# Substitutions in a nanobody directed at a long-chain-fatty-acid–CoA ligase

## The target surface and the starting binder

The nanobody covers a compact, mostly helical patch of the target. Greasy side chains form much of this patch, with a serine, a glutamine and exposed backbone groups among them. The target is a long-chain-fatty-acid–CoA ligase known from environmental samples, and the chain studied may be only one of its domains. Every structure and every outcome below was computed; none has been tested at the bench. Numbering is sequential along each chain and does not follow an antibody scheme.

Target sequence: MAALGTKNRMGDEMDEFVEINGTRVEMAELAASVMSELLDRESCAPDDNFFLLGGDSLLAVTAARRLSQKAGRPVAAQDIFLNPTPDELGAFLRTTPVAAHQR

Starting nanobody sequence: QVQLVESGGGLVQAGGSLRLSCAASGNIASLRAVGWYRQTPGSQRELVATIVLRNGEPAGNTNYVDSVKGRFTISGDNAKNTVYLQMSSLKPEDTAVYYCNLPNIYLGTNEVDTYWGQGTQVTVSS

In the starting model, three regions of the binder met the target. Near the first and second loops, binder L31 lay against target Q78 and L82, and binder A33 against target F81. From the framework, binder L47 covered target F51 and L52, while binder N61 and N63 hydrogen-bonded to target E88 and N49.

The long third loop supplied the rest. Its P103, I105 and L107 rested on target F81, Q78 or both, and V112 sat on target S57. The side chain of N110 bonded to the backbone of target V61 and A77, and T114 bonded to target S57. Each step below was compared with the current lead, which at first was this starting design.

## Step 1: A59T/L107F

Applied to this binder, A59T/L107F was predicted to be strongly detrimental to binding the target, so the starting design remained the current lead. Binder A59, in the second loop, had only grazed target L82, whereas L107 in the third loop had rested on target Q78. With both substitutions in place, the model no longer placed the binder dependably. The bulkier aromatic ring at 107 may have fitted poorly, although the pair was not separated.

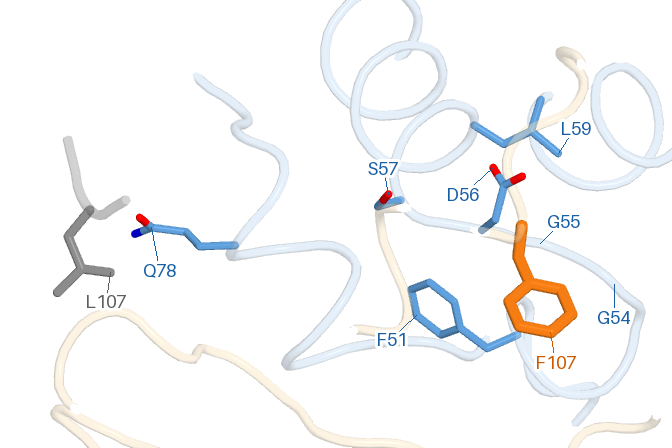
Close-up of L107F laid onto the earlier design's pose, with the old side chain gray, the new one orange and target residues including D56, S57 and Q78 blue. In every panel, a dashed line is a polar contact in that particular model; the description keeps to bonds found in a majority of the models.

## Step 2: L31P/G108P

L31P/G108P was flagged as probably much looser than the current lead, which was kept. Binder L31 had covered target Q78 and L82 from the first loop, while G108 had made slight contact with Q78 from the third. Neither proline could be assigned a trustworthy position at the interface. Proline restricts the backbone, which may have disturbed one or both loops.

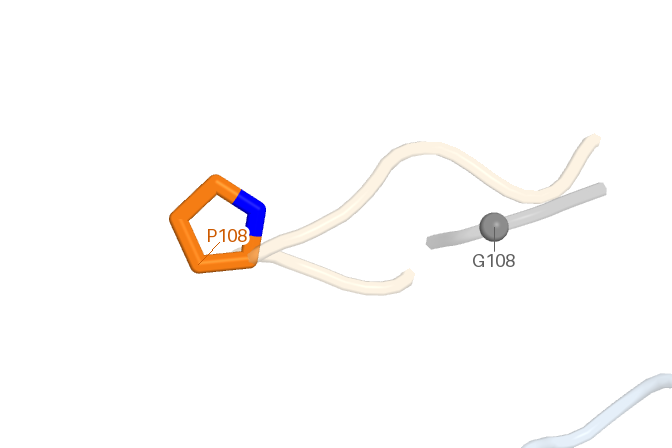
Close-up of G108P laid onto the earlier design's pose, with no target residue near enough to be drawn.

## Step 3: A33Q/V52L/E111R/T114E

With A33Q/V52L/E111R/T114E, the predicted affinity of the binder for the target rose clearly, and this variant became the current lead. Binder Q33 still lay against target F81, and E114 kept the hydrogen bond to target S57. In the second loop, position 52 went from light contact to firm packing on target F81 and L82. Position 111 had no lasting contact before or after.

Elsewhere, binder N63 gained packing on target L52 and V112 gained packing on F81, while N61 lost its bond to E88. The longer greasy side chain at 52 probably helped, but its share of the gain could not be isolated.

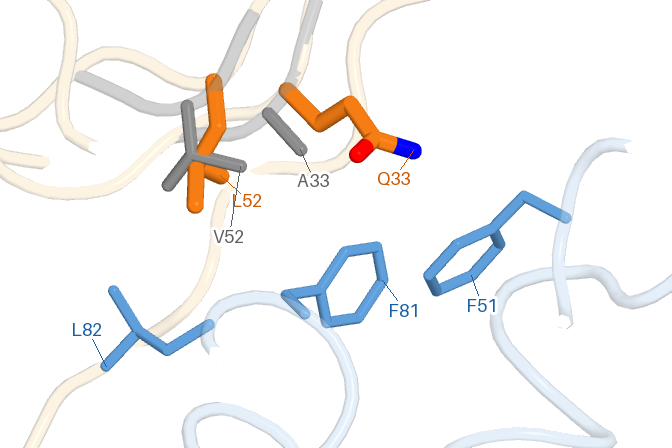
Close-up of V52L and A33Q beside target residues F51, F81 and L82.

## Step 4: L107I/T109Q

Applied to this binder, L107I/T109Q was predicted to be strongly detrimental to binding the target, and the current lead stayed in place. Binder L107 had packed against target Q78, and T109 had lightly touched target A76, A77 and Q78. No reliable arrangement of the new side chains emerged. Isoleucine is as greasy as leucine but branches closer to the backbone, so shape may have mattered; the contacts do not settle which substitution did the harm.

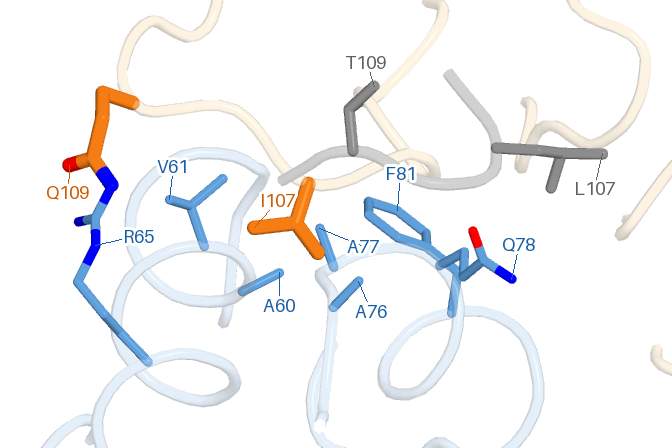
Close-up of T109Q and L107I laid onto the earlier design's pose, near target residues including V61, A77, Q78 and F81.

## Step 5: L52D/Y106I/L107F/G108M

L52D/Y106I/L107F/G108M was flagged as probably much looser than the current lead, which did not change. Binder L52 had covered target F81 and L82, L107 had rested on Q78, and Y106 had brushed Q78. The backbone of G108 had hydrogen-bonded to Q78. The modelled interface could not be trusted after the changes. A likely contributor was the negative charge of aspartate, set where leucine had met two greasy target residues.

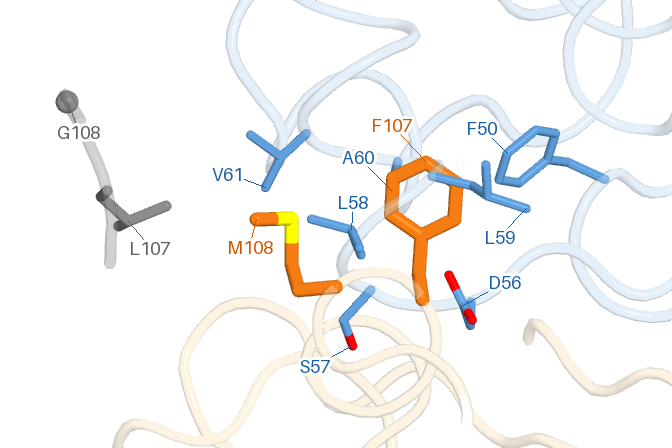
Close-up of G108M and L107F laid onto the earlier design's pose, near target residues including D56, S57, L59 and V61.

## Step 6: V34T/L52V

With V34T/L52V, the predicted affinity of the binder for the target fell, a plain loss, and the current lead was retained. Position 34, in the first loop, had no lasting target contact with either residue. At 52, the firm packing on target F81 and L82 shrank to a light touch, and binder N63 lost its packing on target L52. Valine is shorter than leucine, which probably explains the thinner cover at 52.

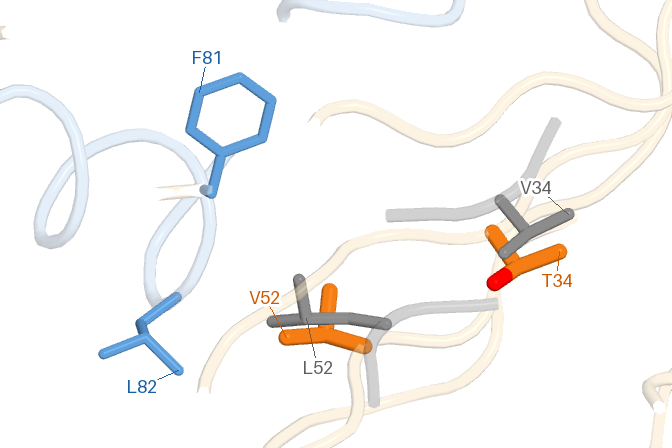
Close-up of L52V and V34T beside target residues F81 and L82.

## Step 7: P103A/G108N

Applied to this binder, P103A/G108N was predicted to be strongly beneficial for binding the target, and it became the current lead. At 103, packing on target F81 gave way to slight contact with S57 and F81. At 108, the binder's backbone kept its hydrogen bond to target Q78.

Nearby, the side chain of binder E114 added a bond to the backbone of target S57 and packed on that residue, while N110 lost its bond to the backbone of V61. The stronger engagement of S57 may have helped, but these mixed changes do not fully explain so large a gain, nor do they divide the credit.

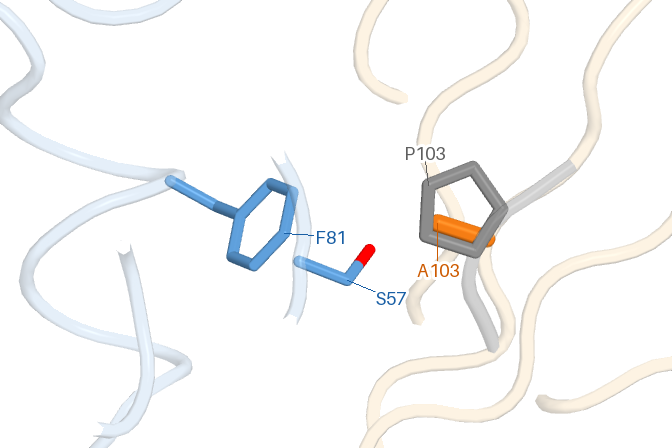
Close-up of P103A beside target residues S57 and F81.

## Step 8: L31I/L52K/R54F/L107T

L31I/L52K/R54F/L107T was flagged as probably much looser than the current lead, which was left unchanged. Binder L31 and L107 had both rested on target Q78, L52 had covered F81 and L82, and R54 had only skimmed L82. None of the replacements held a dependable modelled position. Lysine's positive charge was probably a poor match for the greasy surface beneath position 52, though three other changes came with it.

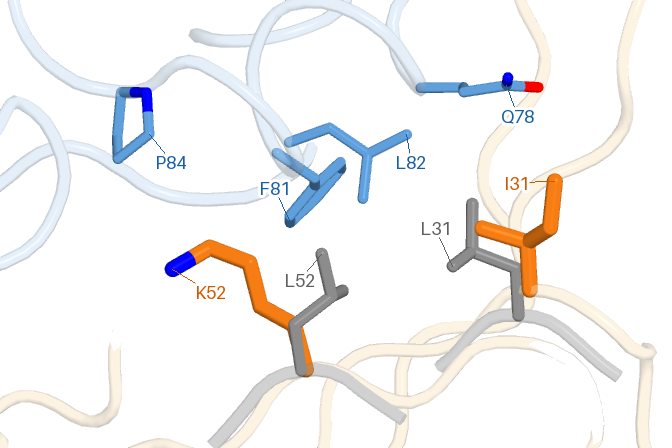
Close-up of L52K and L31I near target residues Q78, F81, L82 and P84.

## Step 9: R54K/V112T

With R54K/V112T, the predicted affinity of the binder for the target stayed about where it was, and the current lead was kept. Binder K54 lost the faint contact that R54 had made with target L82. T112 stayed packed on target S57 but no longer on F81.

Binder N110 regained a hydrogen bond to the backbone of target V61, whereas E114 lost its bond to the backbone of S57 and lay close to D56, which is also negative. These small gains and losses may have offset one another.

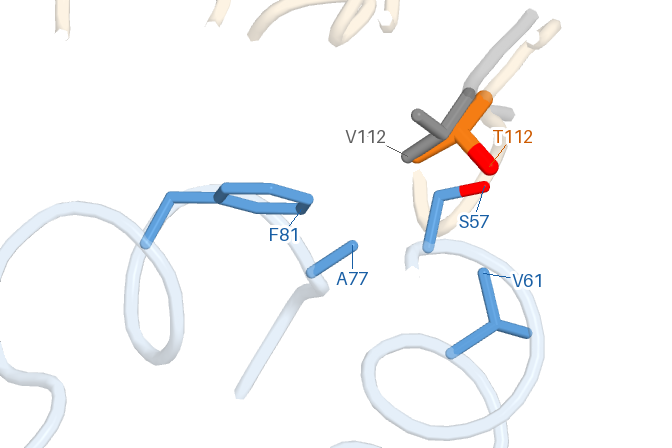
Close-up of V112T beside target residues S57, V61, A77 and F81.

## Step 10: N108H/N110E

Applied to this binder, N108H/N110E was predicted to be strongly detrimental to binding the target, so the current lead stood. The backbone of binder N108 had bonded to target Q78. The side chain of N110 had packed on V61 and bonded to the backbone of A77. Neither set of contacts could be recovered with confidence. Glutamate is longer than asparagine and negatively charged, which may have unsettled position 110.

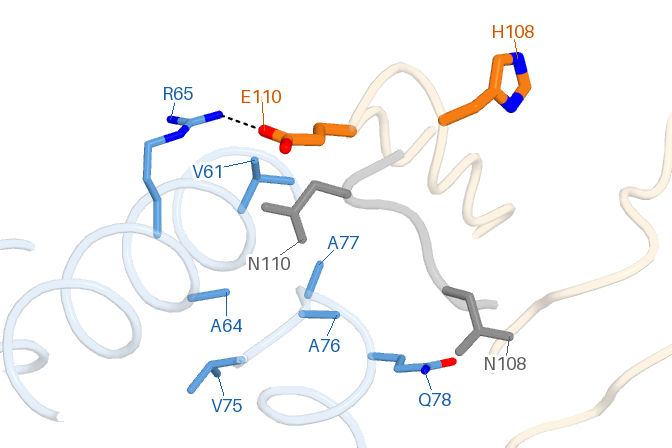
Close-up of N110E and N108H near target residues including V61, R65, A77 and Q78.

## Step 11: Q33A/E114R

Q33A/E114R was flagged as probably much looser than the current lead, which was retained. Binder Q33 had packed on target F81, and E114 had bonded to the side chain and backbone of S57. The model lost its confident placement of both positions. Alanine had occupied 33 in the starting design, where it did reach F81, so the reversal of charge at 114 is the likelier source of trouble.

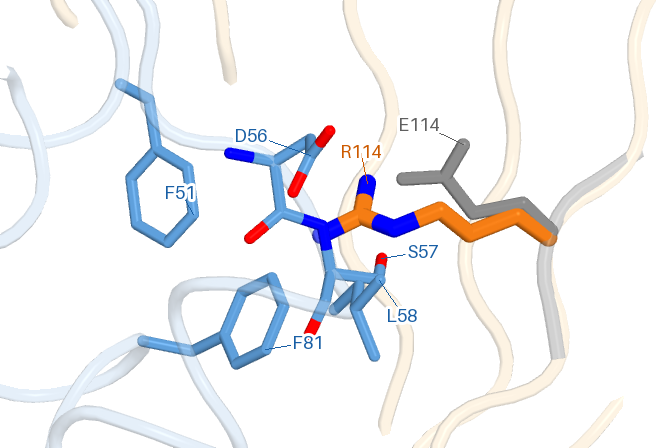
Close-up of E114R laid onto the earlier design's pose, near target residues including F51, D56, S57 and F81.

## Step 12: N108L/T109W/V112Y/E114T

With N108L/T109W/V112Y/E114T, the predicted affinity of the binder for the target fell sharply, and the current lead was unchanged. These third-loop positions had supplied a backbone bond to target Q78, light contact with A76 and A77, packing on S57 and F81, and the bonds to S57. No dependable interface remained. Threonine at 114 had bonded to S57 in the starting design, so crowding by the large aromatic residues at 109 and 112 is a plausible cause.

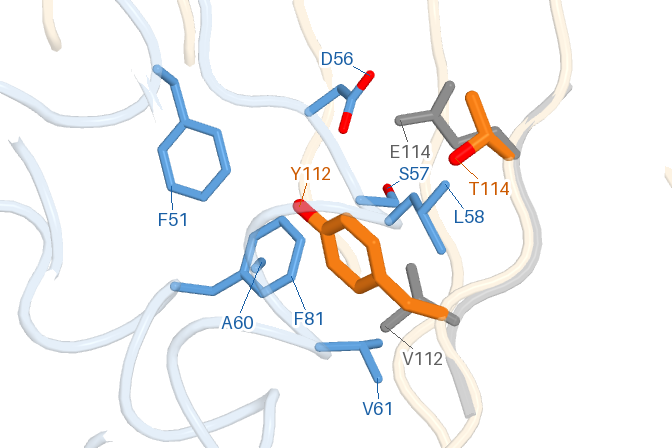
Close-up of V112Y and E114T laid onto the earlier design's pose, near target residues including D56, S57, V61 and F81.

## Step 13: Q33L/T109I

Applied to this binder, Q33L/T109I was predicted to be strongly detrimental to binding the target, and the current lead was carried on. Binder Q33 had packed on target F81, and T109 had lightly met A76 and A77. Both replacements were greasier, and neither was placed reliably. Leucine might have been expected to suit F81, so the earlier contacts do not explain the size of the loss.

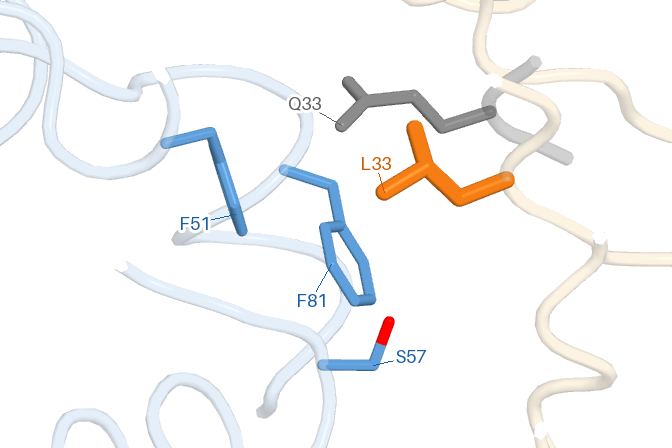
Close-up of Q33L beside target residues F51, S57 and F81.

## Step 14: Q33I/N110T

Q33I/N110T was flagged as probably much looser than the current lead, which remained the reference. Binder Q33 had lain on target F81, while N110 had packed on V61 and bonded through its side chain to the backbone of A77. Confidence in both contacts disappeared. Threonine is shorter than asparagine and lacks its amide, so it may not have replaced the bond at 110.

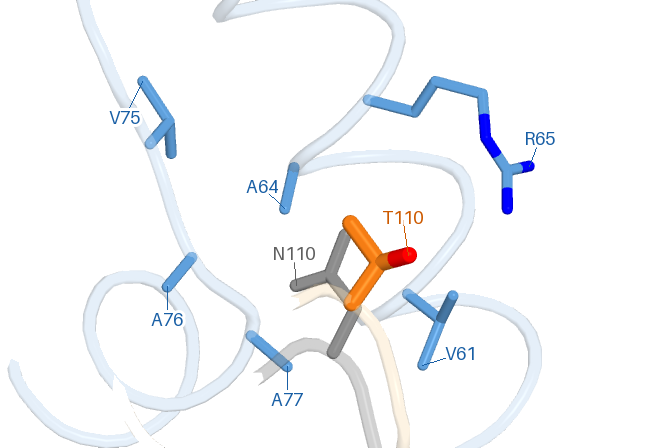
Close-up of N110T near target residues including V61, R65, A76 and A77.

## Step 15: L31K/R54P/N110L/V112G

With L31K/R54P/N110L/V112G, the predicted affinity of the binder for the target fell sharply, and the current lead was kept. Binder L31 had covered target Q78, R54 had skimmed L82, N110 had engaged V61 and A77, and V112 had packed on S57 and F81. The resulting model offered no secure contacts. Leucine's side chain cannot form the hydrogen bond that N110 had made, one probable loss among several.

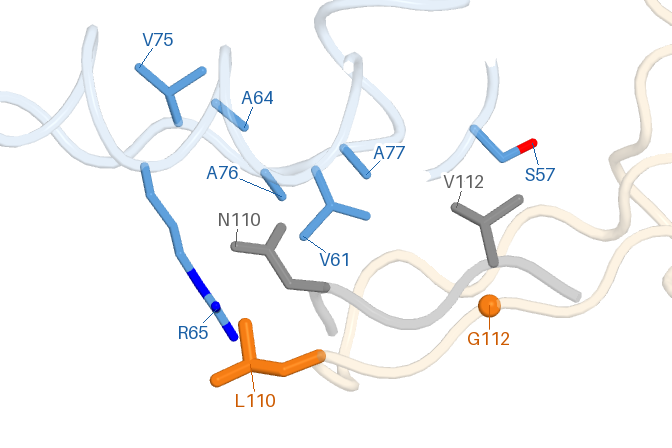
Close-up of N110L and V112G laid onto the earlier design's pose, near target residues including S57, V61, A76 and A77.

## Step 16: I105L/Y106H/N110Y/V112G

Applied to this binder, I105L/Y106H/N110Y/V112G was predicted to be strongly detrimental to binding the target, so the current lead held its place. Binder I105 had packed on target Q78 and F81, Y106 had brushed Q78, N110 had bonded to the A77 backbone, and V112 had covered S57 and F81. No arrangement could be relied on afterwards. Glycine has no side chain with which to replace valine's packing, a likely part of the loss.

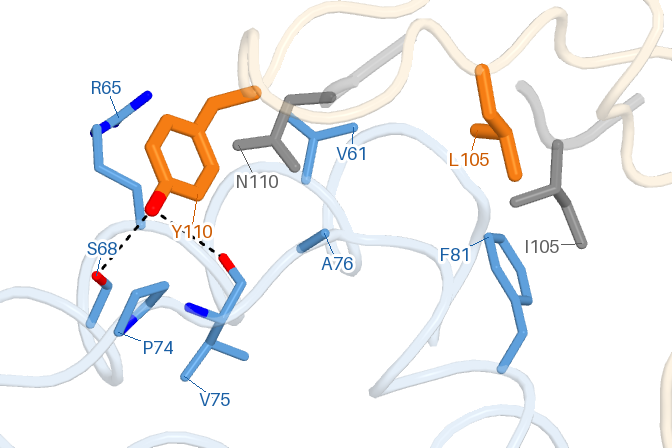
Close-up of N110Y and I105L near target residues including V61, R65, A76 and F81.

## Step 17: I105N/Y106V/L107N/V112L

I105N/Y106V/L107N/V112L was flagged as probably much looser than the current lead, which again was not replaced. Binder I105 and L107 had supplied greasy contacts to target Q78, with I105 also reaching F81; V112 had packed on S57 and F81. The new side chains had no trustworthy placement. Polar asparagines probably served poorly where greasy residues had packed, although the four changes were not tested apart.

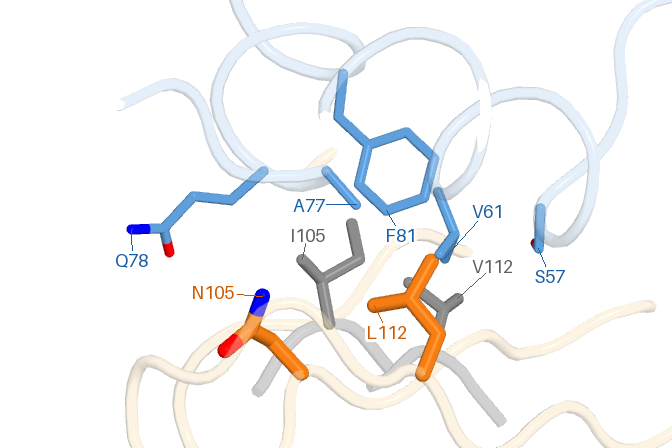
Close-up of V112L and I105N beside target residues S57, V61, A77, Q78 and F81.

## The best design

The best design overall was the one reached with P103A/G108N. Relative to the start it carried A33Q, V52L, P103A, G108N, E111R and T114E, and it was predicted to bind far better, through a confidently modelled interface.

Final nanobody sequence: QVQLVESGGGLVQAGGSLRLSCAASGNIASLRQVGWYRQTPGSQRELVATILLRNGEPAGNTNYVDSVKGRFTISGDNAKNTVYLQMSSLKPEDTAVYYCNLANIYLNTNRVDEYWGQGTQVTVSS

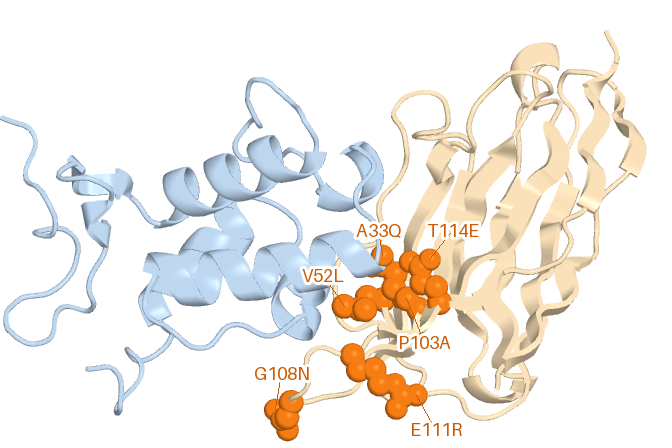
The whole final complex, with the target pale blue, the binder pale orange and the side chains that differ from the start shown as orange spheres.

## What this target wants from a binder

The predictions favored a greasy cover over target F81 and L82. Leucine at binder position 52 had the most consistent support: it arrived with a gain, valine accompanied a plain loss, and aspartate and lysine accompanied large ones. Beside it, glutamine at 33 was favored over alanine, leucine or isoleucine, though always alongside other changes.

Around target Q78, the predictions favored keeping leucine at 31 and 107 and isoleucine at 105. Even similar greasy replacements appeared only in losing combinations, so shape may matter as well as polarity. At 108, the useful contact came from the backbone; glycine and asparagine both maintained it, while proline, methionine, histidine and leucine occurred in poor variants.

Near target V61 and A77, asparagine at 110 was the favored choice, combining packing with a side-chain hydrogen bond. At target S57, glutamate at 114 and a modest side chain at 112 looked best. Valine and threonine were both tolerated at 112, whereas glycine, leucine and tyrosine came with large losses.

The predictions therefore advise against charge facing F81 and L82, proline in the contact loops, and bulky changes at 109, 110 or 112. Binder L47 and N63 also contributed contacts, to target F51, L52 and N49, but were never varied. Because every step combined substitutions, these preferences remain provisional until each is examined alone.